The starting design was a 74-residue minibinder, with two helices laid against a DUF4625 domain-containing protein from Bacteroidota.

Target: MKPQLKSGSLLVMLALTVSFFSCKKEKDAHVPPDVVFKTSAGYTSADATVGQGDTLLVGIVATKTEDDLKSFNVSYAYDGASSTTTFHNYFMTSSEYEGYSADTEIITRNQVGTEKWVFSIVDRDGNITQKTLILTVQ

Starting binder: QEEEDPGKYRRKLDNDEMALAVMARTLRNMRRNAERLYRDGDVDEEEYQELQQYIQQFRQEYEEFKREYEQQQQ

Predicted complex (target, then binder):
Amino acid sequence: MKPQLKSGSLLVMLALTVSFFSCKKEKDAHVPPDVVFKTSAGYTSADATVGQGDTLLVGIVATKTEDDLKSFNVSYAYDGASSTTTFHNYFMTSSEYEGYSADTEIITRNQVGTEKWVFSIVDRDGNITQKTLILTVQ
Amino acid sequence: QEEEDPGKYRRKLDNDEMALAVMARTLRNMRRNAERLYRDGDVDEEEYQELQQYIQQFRQEYEEFKREYEQQQQ
């Protein structure tokens, strides 16, 4: 049997001890990851009007705040669709739990319309930061 | 087939076909990614099973999309 040493019950008992000193900090510990778009030359970092079949480069930089980074997802929806299609999903290694960056190449449709692209980072506490780009394809 | 708007119908089918290809690639990549994490000790067995459950849900979505796409081609 492998003991579940990191169970929530054990952490709760330790948090009660720390609560004598820092109870307000535990209530504020639901801080999602810090995520920004790369803005250097060659990157798309804001909503844009683009051509059909255009290639765009979107970069993100994610930094741990309170909890280790867990996963990165890129998803899209066309023309206001209510659900997204997963374009890319990545589970982070231990070397990436404090910081992660990635470049995503997007090739726009051969069709006039809109594309909503969503870049999500999830931490190990389940907190999520999402960055969205709306591409208007002409 | 040579009507006023033949290209729009073909472009819609191309978009769905591309979505299938992207989902299939994503599924393969997630499987390899999860296997590497487990092999390298980055996740334990419980975490690995959680990743496999997520991947299985994605696989079911992919297979449903593929089935619907193939029905539309009839």

Every residue named below with a number of 70 or higher belongs to the target, and the rest belong to the binder. The first helix ran along the target strand from F87 to F91, making backbone hydrogen bonds through R25, T26 and N33. Side chains from both helices gathered around F91, loop residue D42 hydrogen-bonded to S94, and E47 formed a salt bridge with R124.

All structures and outcomes here were computed, and none was measured in an assay. Each step was compared with the incumbent, the best design up to that point.

## Step 1: R11L/R25L/L37V/D42Y

Introducing R11L/R25L/L37V/D42Y weakened predicted binding sharply. R25 had bonded to the target's F87 backbone and D42 to S94, while L37 had rested against F91 and T93; R11 had no regular partner. The variant could not be placed reliably, so the responsible change remained unknown.

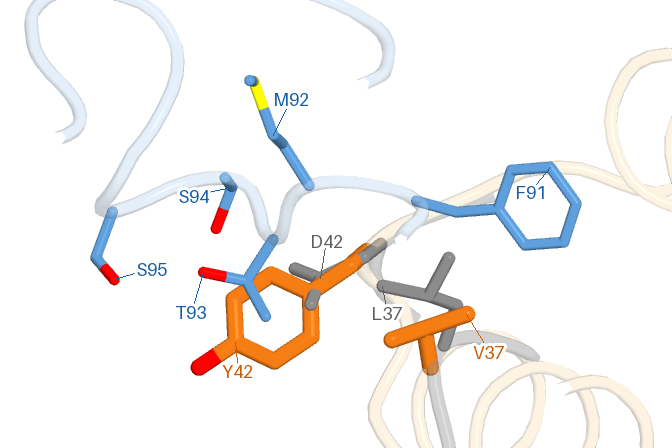
D42Y and L37V overlaid on the earlier pose near target F91, T93 and S94, with old side chains gray, new ones orange and target residues blue. Each close-up shows one of several predicted models, with close polar atoms joined by dashes; a bond that most other predictions lack is treated as absent in the text.

## Step 2: N15D/Y54F

For this binder, N15D/Y54F greatly hindered modelled binding. N15 had only grazed the target's R109 and Q111, whereas Y54 had leaned on F91 and hydrogen-bonded to N89. Phenylalanine lacks the hydroxyl for that bond, but with no dependable pose, this was only a possible explanation.

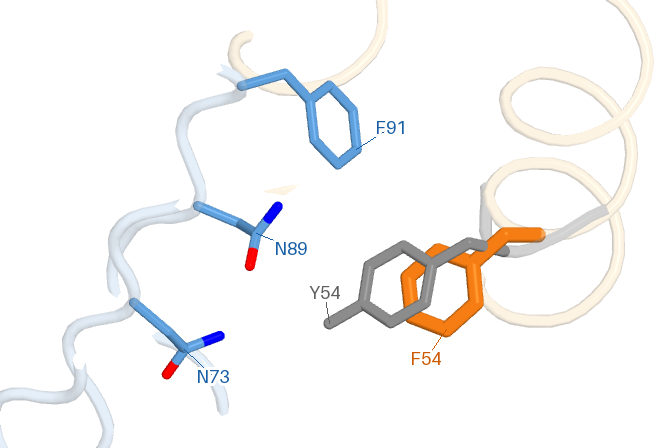
Y54F overlaid on the earlier pose near target N73, N89 and F91.

## Step 3: Y54F/F58E

Variant Y54F/F58E was predicted to be an improved binder. F54 gave up the hydrogen bond to the target's N89 but packed against both N89 and F91. E58 replaced an aromatic contact with a hydrogen bond to T86, plausibly a better match for a hydroxyl-bearing partner. The pose shifted, bringing A34 onto F91 and giving D42 a bond to the S94 backbone. Both changes were carried forward.

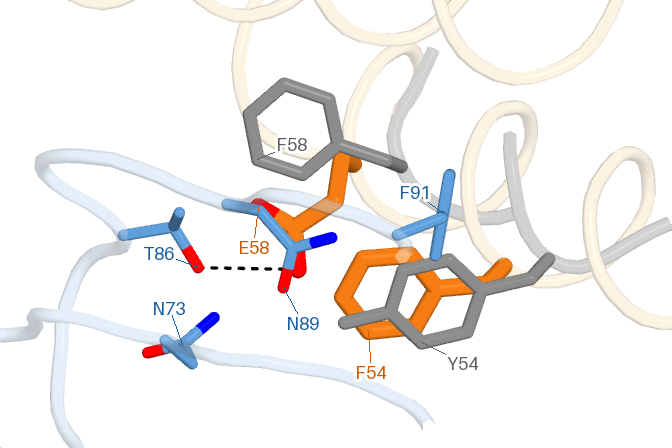
Y54F and F58E with target N73, T86, N89 and F91.

## Step 4: N15D/F65R

Predicted affinity after N15D/F65R improved. In the incumbent's pose, N15 had bonded to the target's Q111 and the N110 backbone. D15 instead formed a salt bridge with R109 and touched Y78. R65, long and polar, reached T85 and the T84 backbone with hydrogen bonds where F65 had found no steady partner. D42 lost its backbone bond to S94.

Both changes were kept. The incumbent now held both N15D and Y54F, the pair from step 2, showing how much a change can depend on its surroundings.

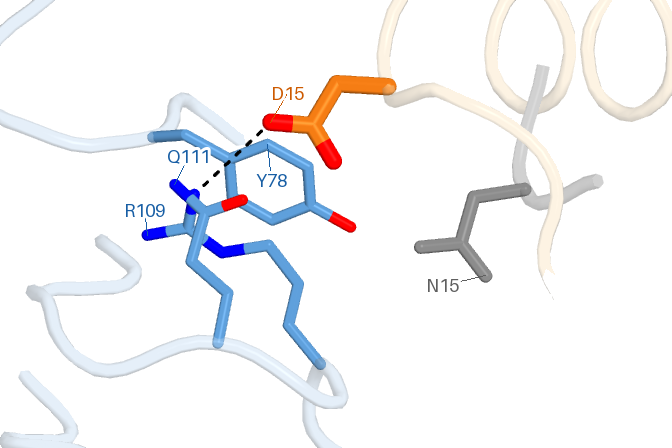
N15D with target Y78, R109 and Q111, the old binder overlaid on the new pose.

## Step 5: T26H/R65H

After T26H/R65H, the binder showed a large loss in computed affinity. H26 lay against the target's F87 and H88 but lacked threonine's backbone bonds to T86 and F87. H65, shorter than arginine, only brushed T85, and R25 and A34 also lost contacts. Losing hydrogen bonds at both changed sites probably contributed.

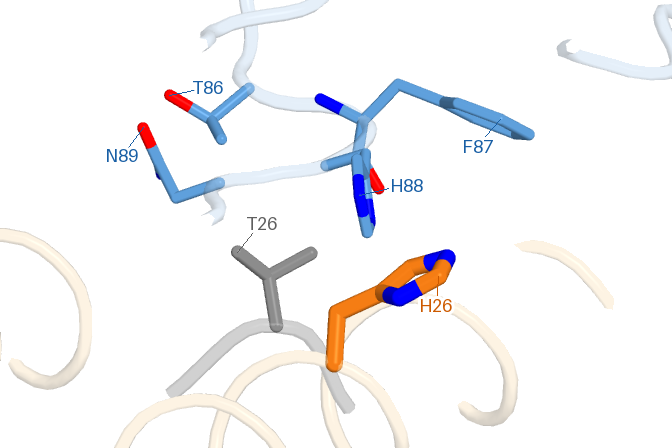
T26H with target T86, F87, H88 and N89.

## Step 6: G7R/A34S

Introducing G7R/A34S left predicted binding about the same. Unlike glycine, R7 reached the target, hydrogen-bonding to Y76, Y78 and the I107 backbone. S34 sat against F91 as alanine had, and D42 regained its S94 backbone bond. The extra contacts brought no clear benefit, and the incumbent stayed.

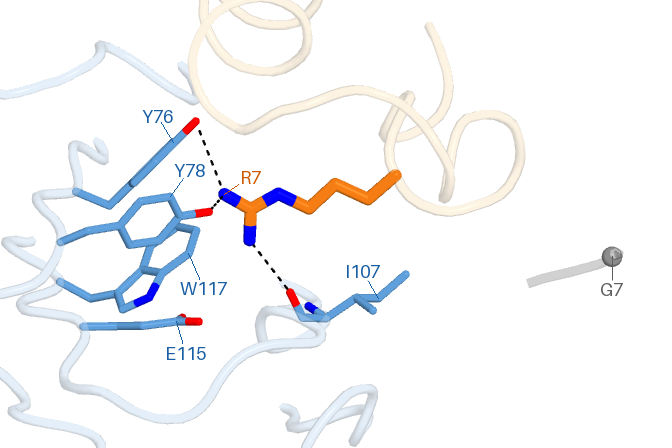
G7R with target Y76, Y78 and I107, the old binder overlaid on the new pose.

## Step 7: F54L/E58D

For this binder, F54L/E58D badly hindered predicted binding. F54 had covered the target's N89 and F91, but L54 scarcely reached F91. D58, one carbon shorter than glutamate, lost the bond to T86. Both changes preserved chemical class, which suggested that reach mattered too.

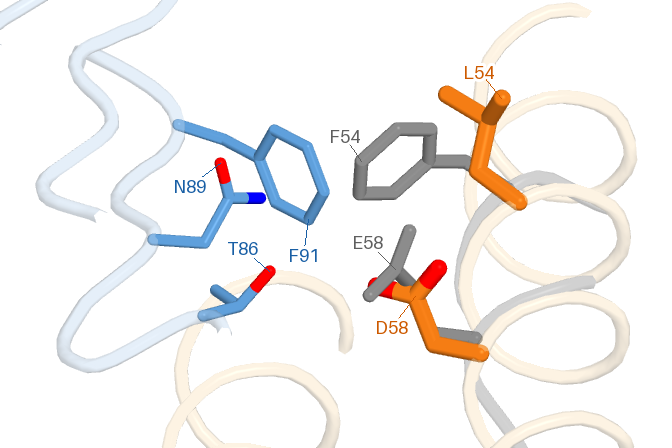
F54L and E58D with target T86, N89 and F91.

## Step 8: V22P/R65M

Variant V22P/R65M was modelled as a severely compromised binder. It took a different pose: position 22 left the target's F87 to graze K70, and M65 lay on F91, having lost arginine's bonds to T84 and T85. Proline may have disturbed the first helix, and methionine could not replace those polar contacts.

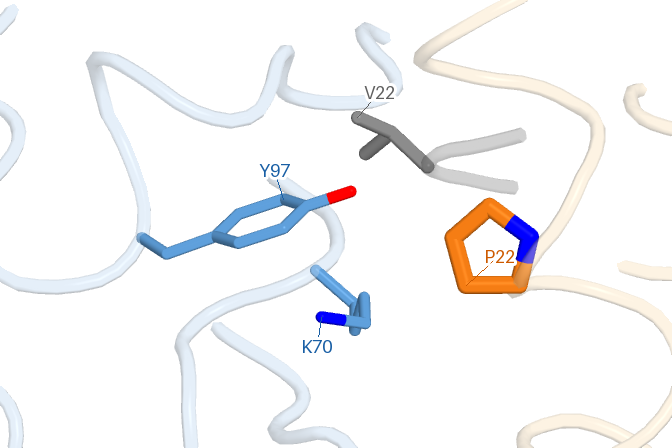
V22P with target K70 and Y97, the old binder overlaid on the new pose.

## Step 9: A19K/L37I/D42F/E58D

Computed affinity after A19K/L37I/D42F/E58D was greatly reduced. A19 had sat against the target's T85 and L37 against F91 and T93, while D42 and E58 had bonded to S94 and T86. Phenylalanine could not supply D42's side-chain hydrogen bonding, but no credible pose emerged to show what had gone wrong.

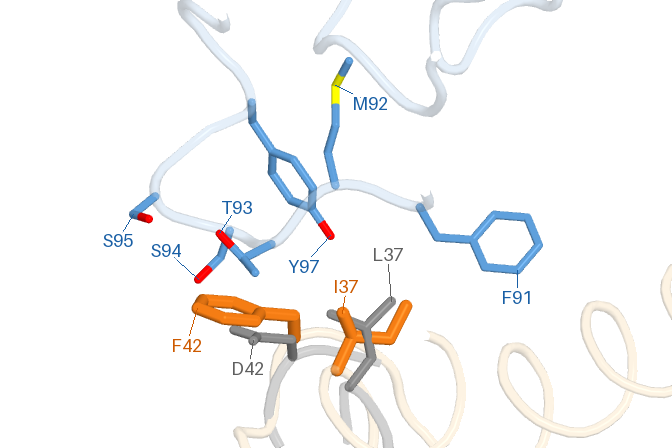
D42F and L37I overlaid on the earlier pose near target F91, T93 and S94.

## Step 10: A34Y/F54Y

After A34Y/F54Y, predicted affinity fell far below the incumbent's. Both tyrosines hydrogen-bonded to the target's N89, and Y34 kept alanine's contact with F91. However, M30, N33 and position 54 all stopped packing on F91, and M23 left T85. Since the starting design had accommodated Y54, the added bulk at 34 was a plausible cause.

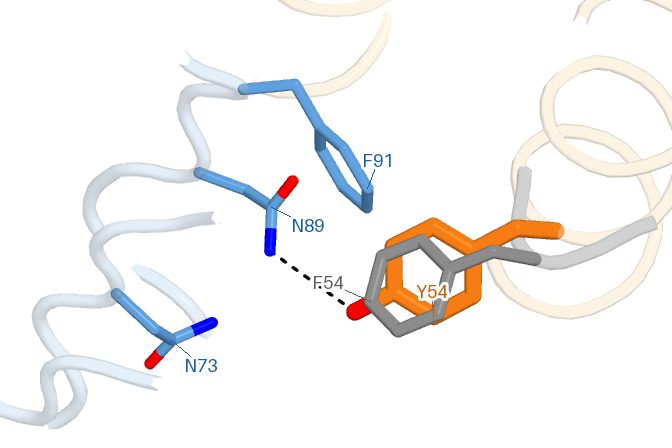
F54Y with target N73, N89 and F91.

## Step 11: V22A/T26N/D42E/L51Q

Introducing V22A/T26N/D42E/L51Q improved predicted binding. N26 bonded to the target's N89 backbone in place of T86 and F87, while packing on F87 and H88. The longer E42 reached the backbone of S94 as well as its side chain. A22 and Q51 preserved the contacts with F87 and F91, respectively.

Elsewhere, D15 traded its salt bridge and Y78 contact for packing on R109 and N110 and a bond to the N110 backbone, and R25 lost its bond to F87. No single change could take the credit, and all four were carried forward.

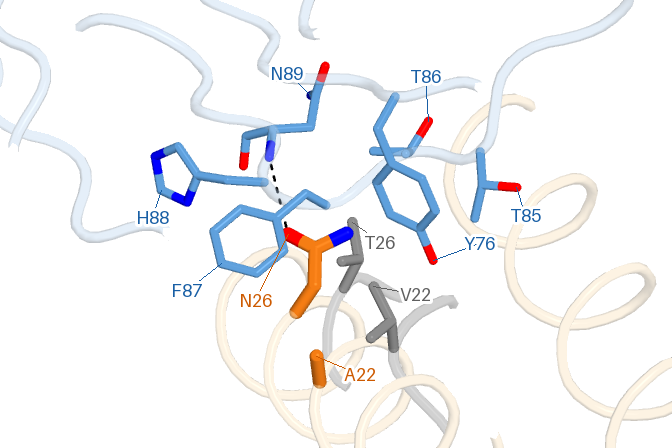
T26N and V22A with target T86, F87, H88 and N89.

## Step 12: R11F/E61A

For this binder, R11F/E61A was roughly neutral for modelled binding. R11 had only skimmed the target's N110, and F11, E61 and A61 made no lasting contacts. R65 exchanged packing on T85 for a bond to Y76. Both changed positions appeared peripheral, and the incumbent remained.

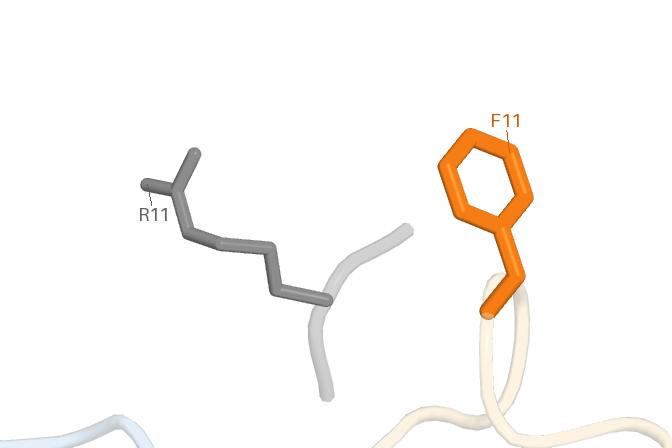
R11F, with the old binder overlaid on the new pose and no target residue close enough to draw.

## Step 13: N26L/E58N

Variant N26L/E58N was predicted to be a much poorer binder. The pose shifted, and L26, unable to make asparagine's bond to the target's N89 backbone, settled against K70, F91 and V122. N58 lost T86 and barely met N73 and N89, while D15 lost contacts with R109 and N110. The original polar pair may have held the helices in register.

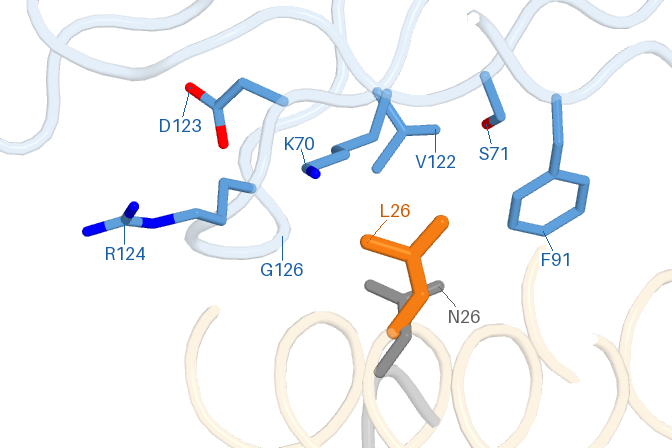
N26L with target K70, F91 and V122, the old binder overlaid on the new pose.

## Step 14: A34D/E47K

Predicted affinity after A34D/E47K dropped steeply. K47 still touched the target's R124, but like charges replaced the salt bridge. D34 barely contacted F91, whose nonpolar ring had probably suited alanine better. D15 also lost contacts with R109 and N110 and came close to the similarly charged D79.

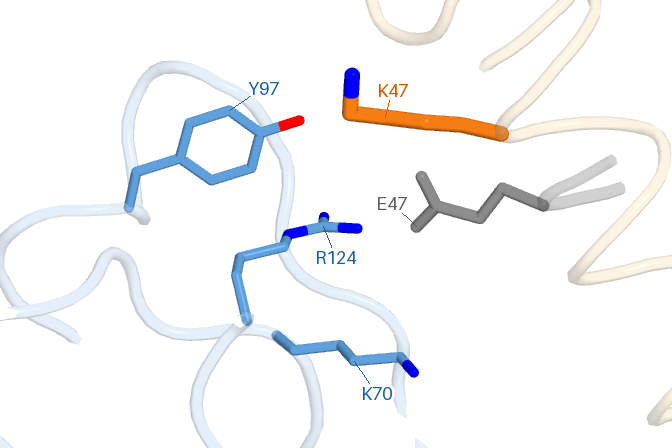
E47K with target K70, Y97 and R124.

## Step 15: A34F/F54S

After A34F/F54S, the binder showed a large predicted loss in affinity. A34 had packed on the target's F91 and F54 on N89, but neither replacement held a contact. The pose shifted, and D15 returned to its salt bridge with R109. A ring at 34 apparently could not stand in for the one removed from 54.

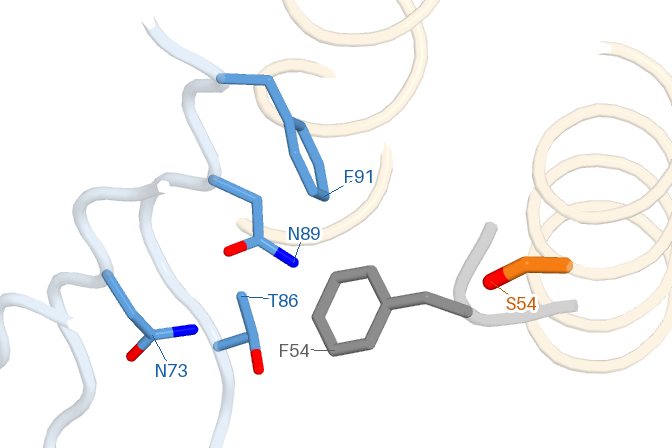
F54S with target N73, T86, N89 and F91.

## Step 16: A22P/M23V/Q51R/R65H

Introducing A22P/M23V/Q51R/R65H weakened computed binding drastically. A22 had contacted the target's F87, Q51 had met F91, and M23 and R65 had both engaged T85. The variant's placement was too uncertain to interpret, although a proline within the helix was again a suspect.

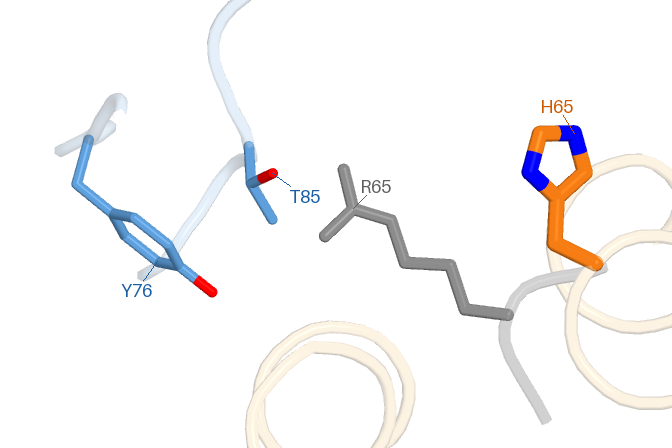
R65H overlaid on the earlier pose near target Y76 and T85.

## Step 17: D15V/N33Y

For this binder, D15V/N33Y strongly hindered predicted binding. D15 had bonded to the target's Q111 and the N110 backbone, and N33 to the F91 backbone while packing on Y90 and F91. Valine has no polar group and tyrosine is much larger than asparagine, so either could have disrupted these anchors. No trustworthy pose was available to decide.

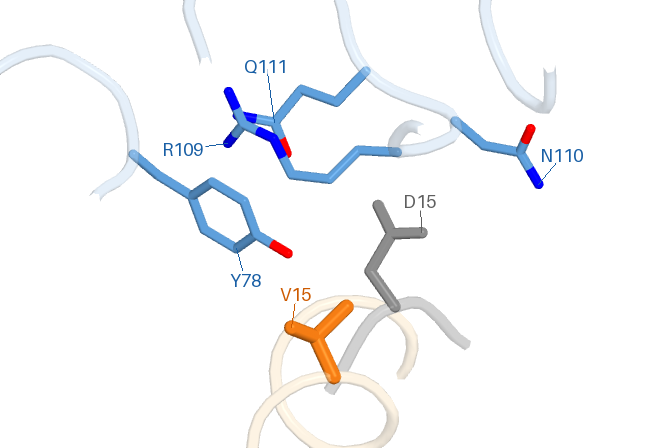
D15V with target Y78, R109, N110 and Q111.

## Step 18: A34I/E47A

Variant A34I/E47A was modelled as a far weaker binder. Alanine removed the charge that had paired E47 with the target's R124, and the branched I34 may have crowded F91. Without a reliable pose, the two effects could not be separated.

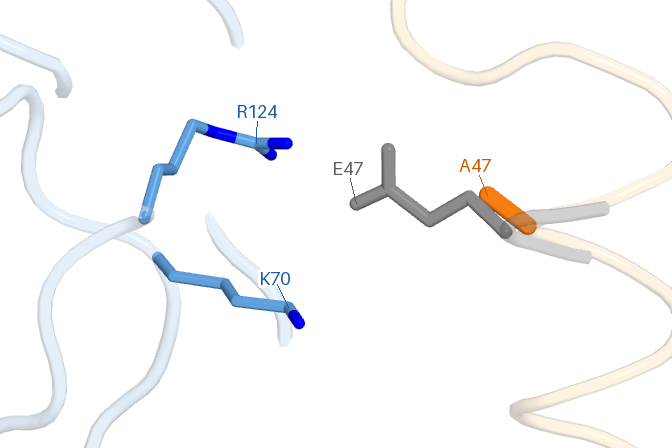
E47A overlaid on the earlier pose near target K70 and R124.

## The resulting design

The best design came from step 11 and carried N15D/V22A/T26N/D42E/L51Q/Y54F/F58E/F65R. It had a confidently modelled interface and was predicted to bind far better than the start.

Final binder: QEEEDPGKYRRKLDDDEMALAAMARNLRNMRRNAERLYRDGEVDEEEYQEQQQFIQQERQEYEERKREYEQQQQ

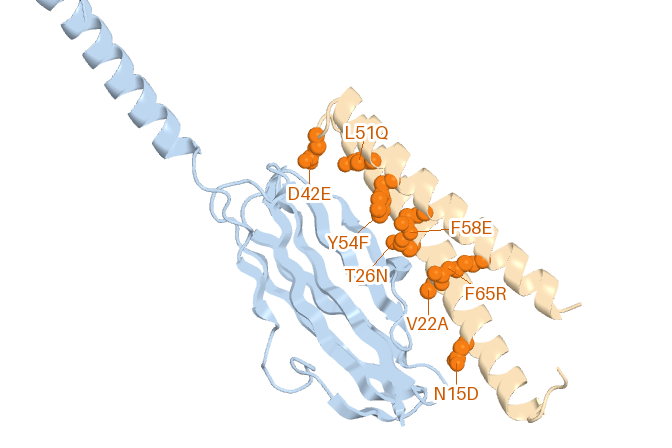
The whole final complex, with the target pale blue, the binder pale orange and side chains that differ from the start as orange spheres.

The predictions favored close packing around the target's F91, supplied by binder N33, A34, L37, Q51 and I55, with an aromatic ring at 54 against N89. Position 34 appeared to need a small side chain, alanine or serine. Along the strand, they favored asparagines at 26 and 33 to bond with the target's backbone, and a helix-compatible residue at 22 against F87.

Around this core, they favored polar side chains with enough reach: glutamate at 42 for S94, glutamate at 58 for T86 and arginine at 65 for T85. Acidic residues at 47 and 50 met the target's R124 and K70, and aspartate at 15 engaged the loop from R109 to Q111.

Because changes always came in groups, these preferences remained inferences. The predictions argued against proline at 22, bulk or charge at 34, smaller side chains at 54, 58 and 65, and removing the acid at 47 or the hydrogen-bonding groups at 15, 26 and 42.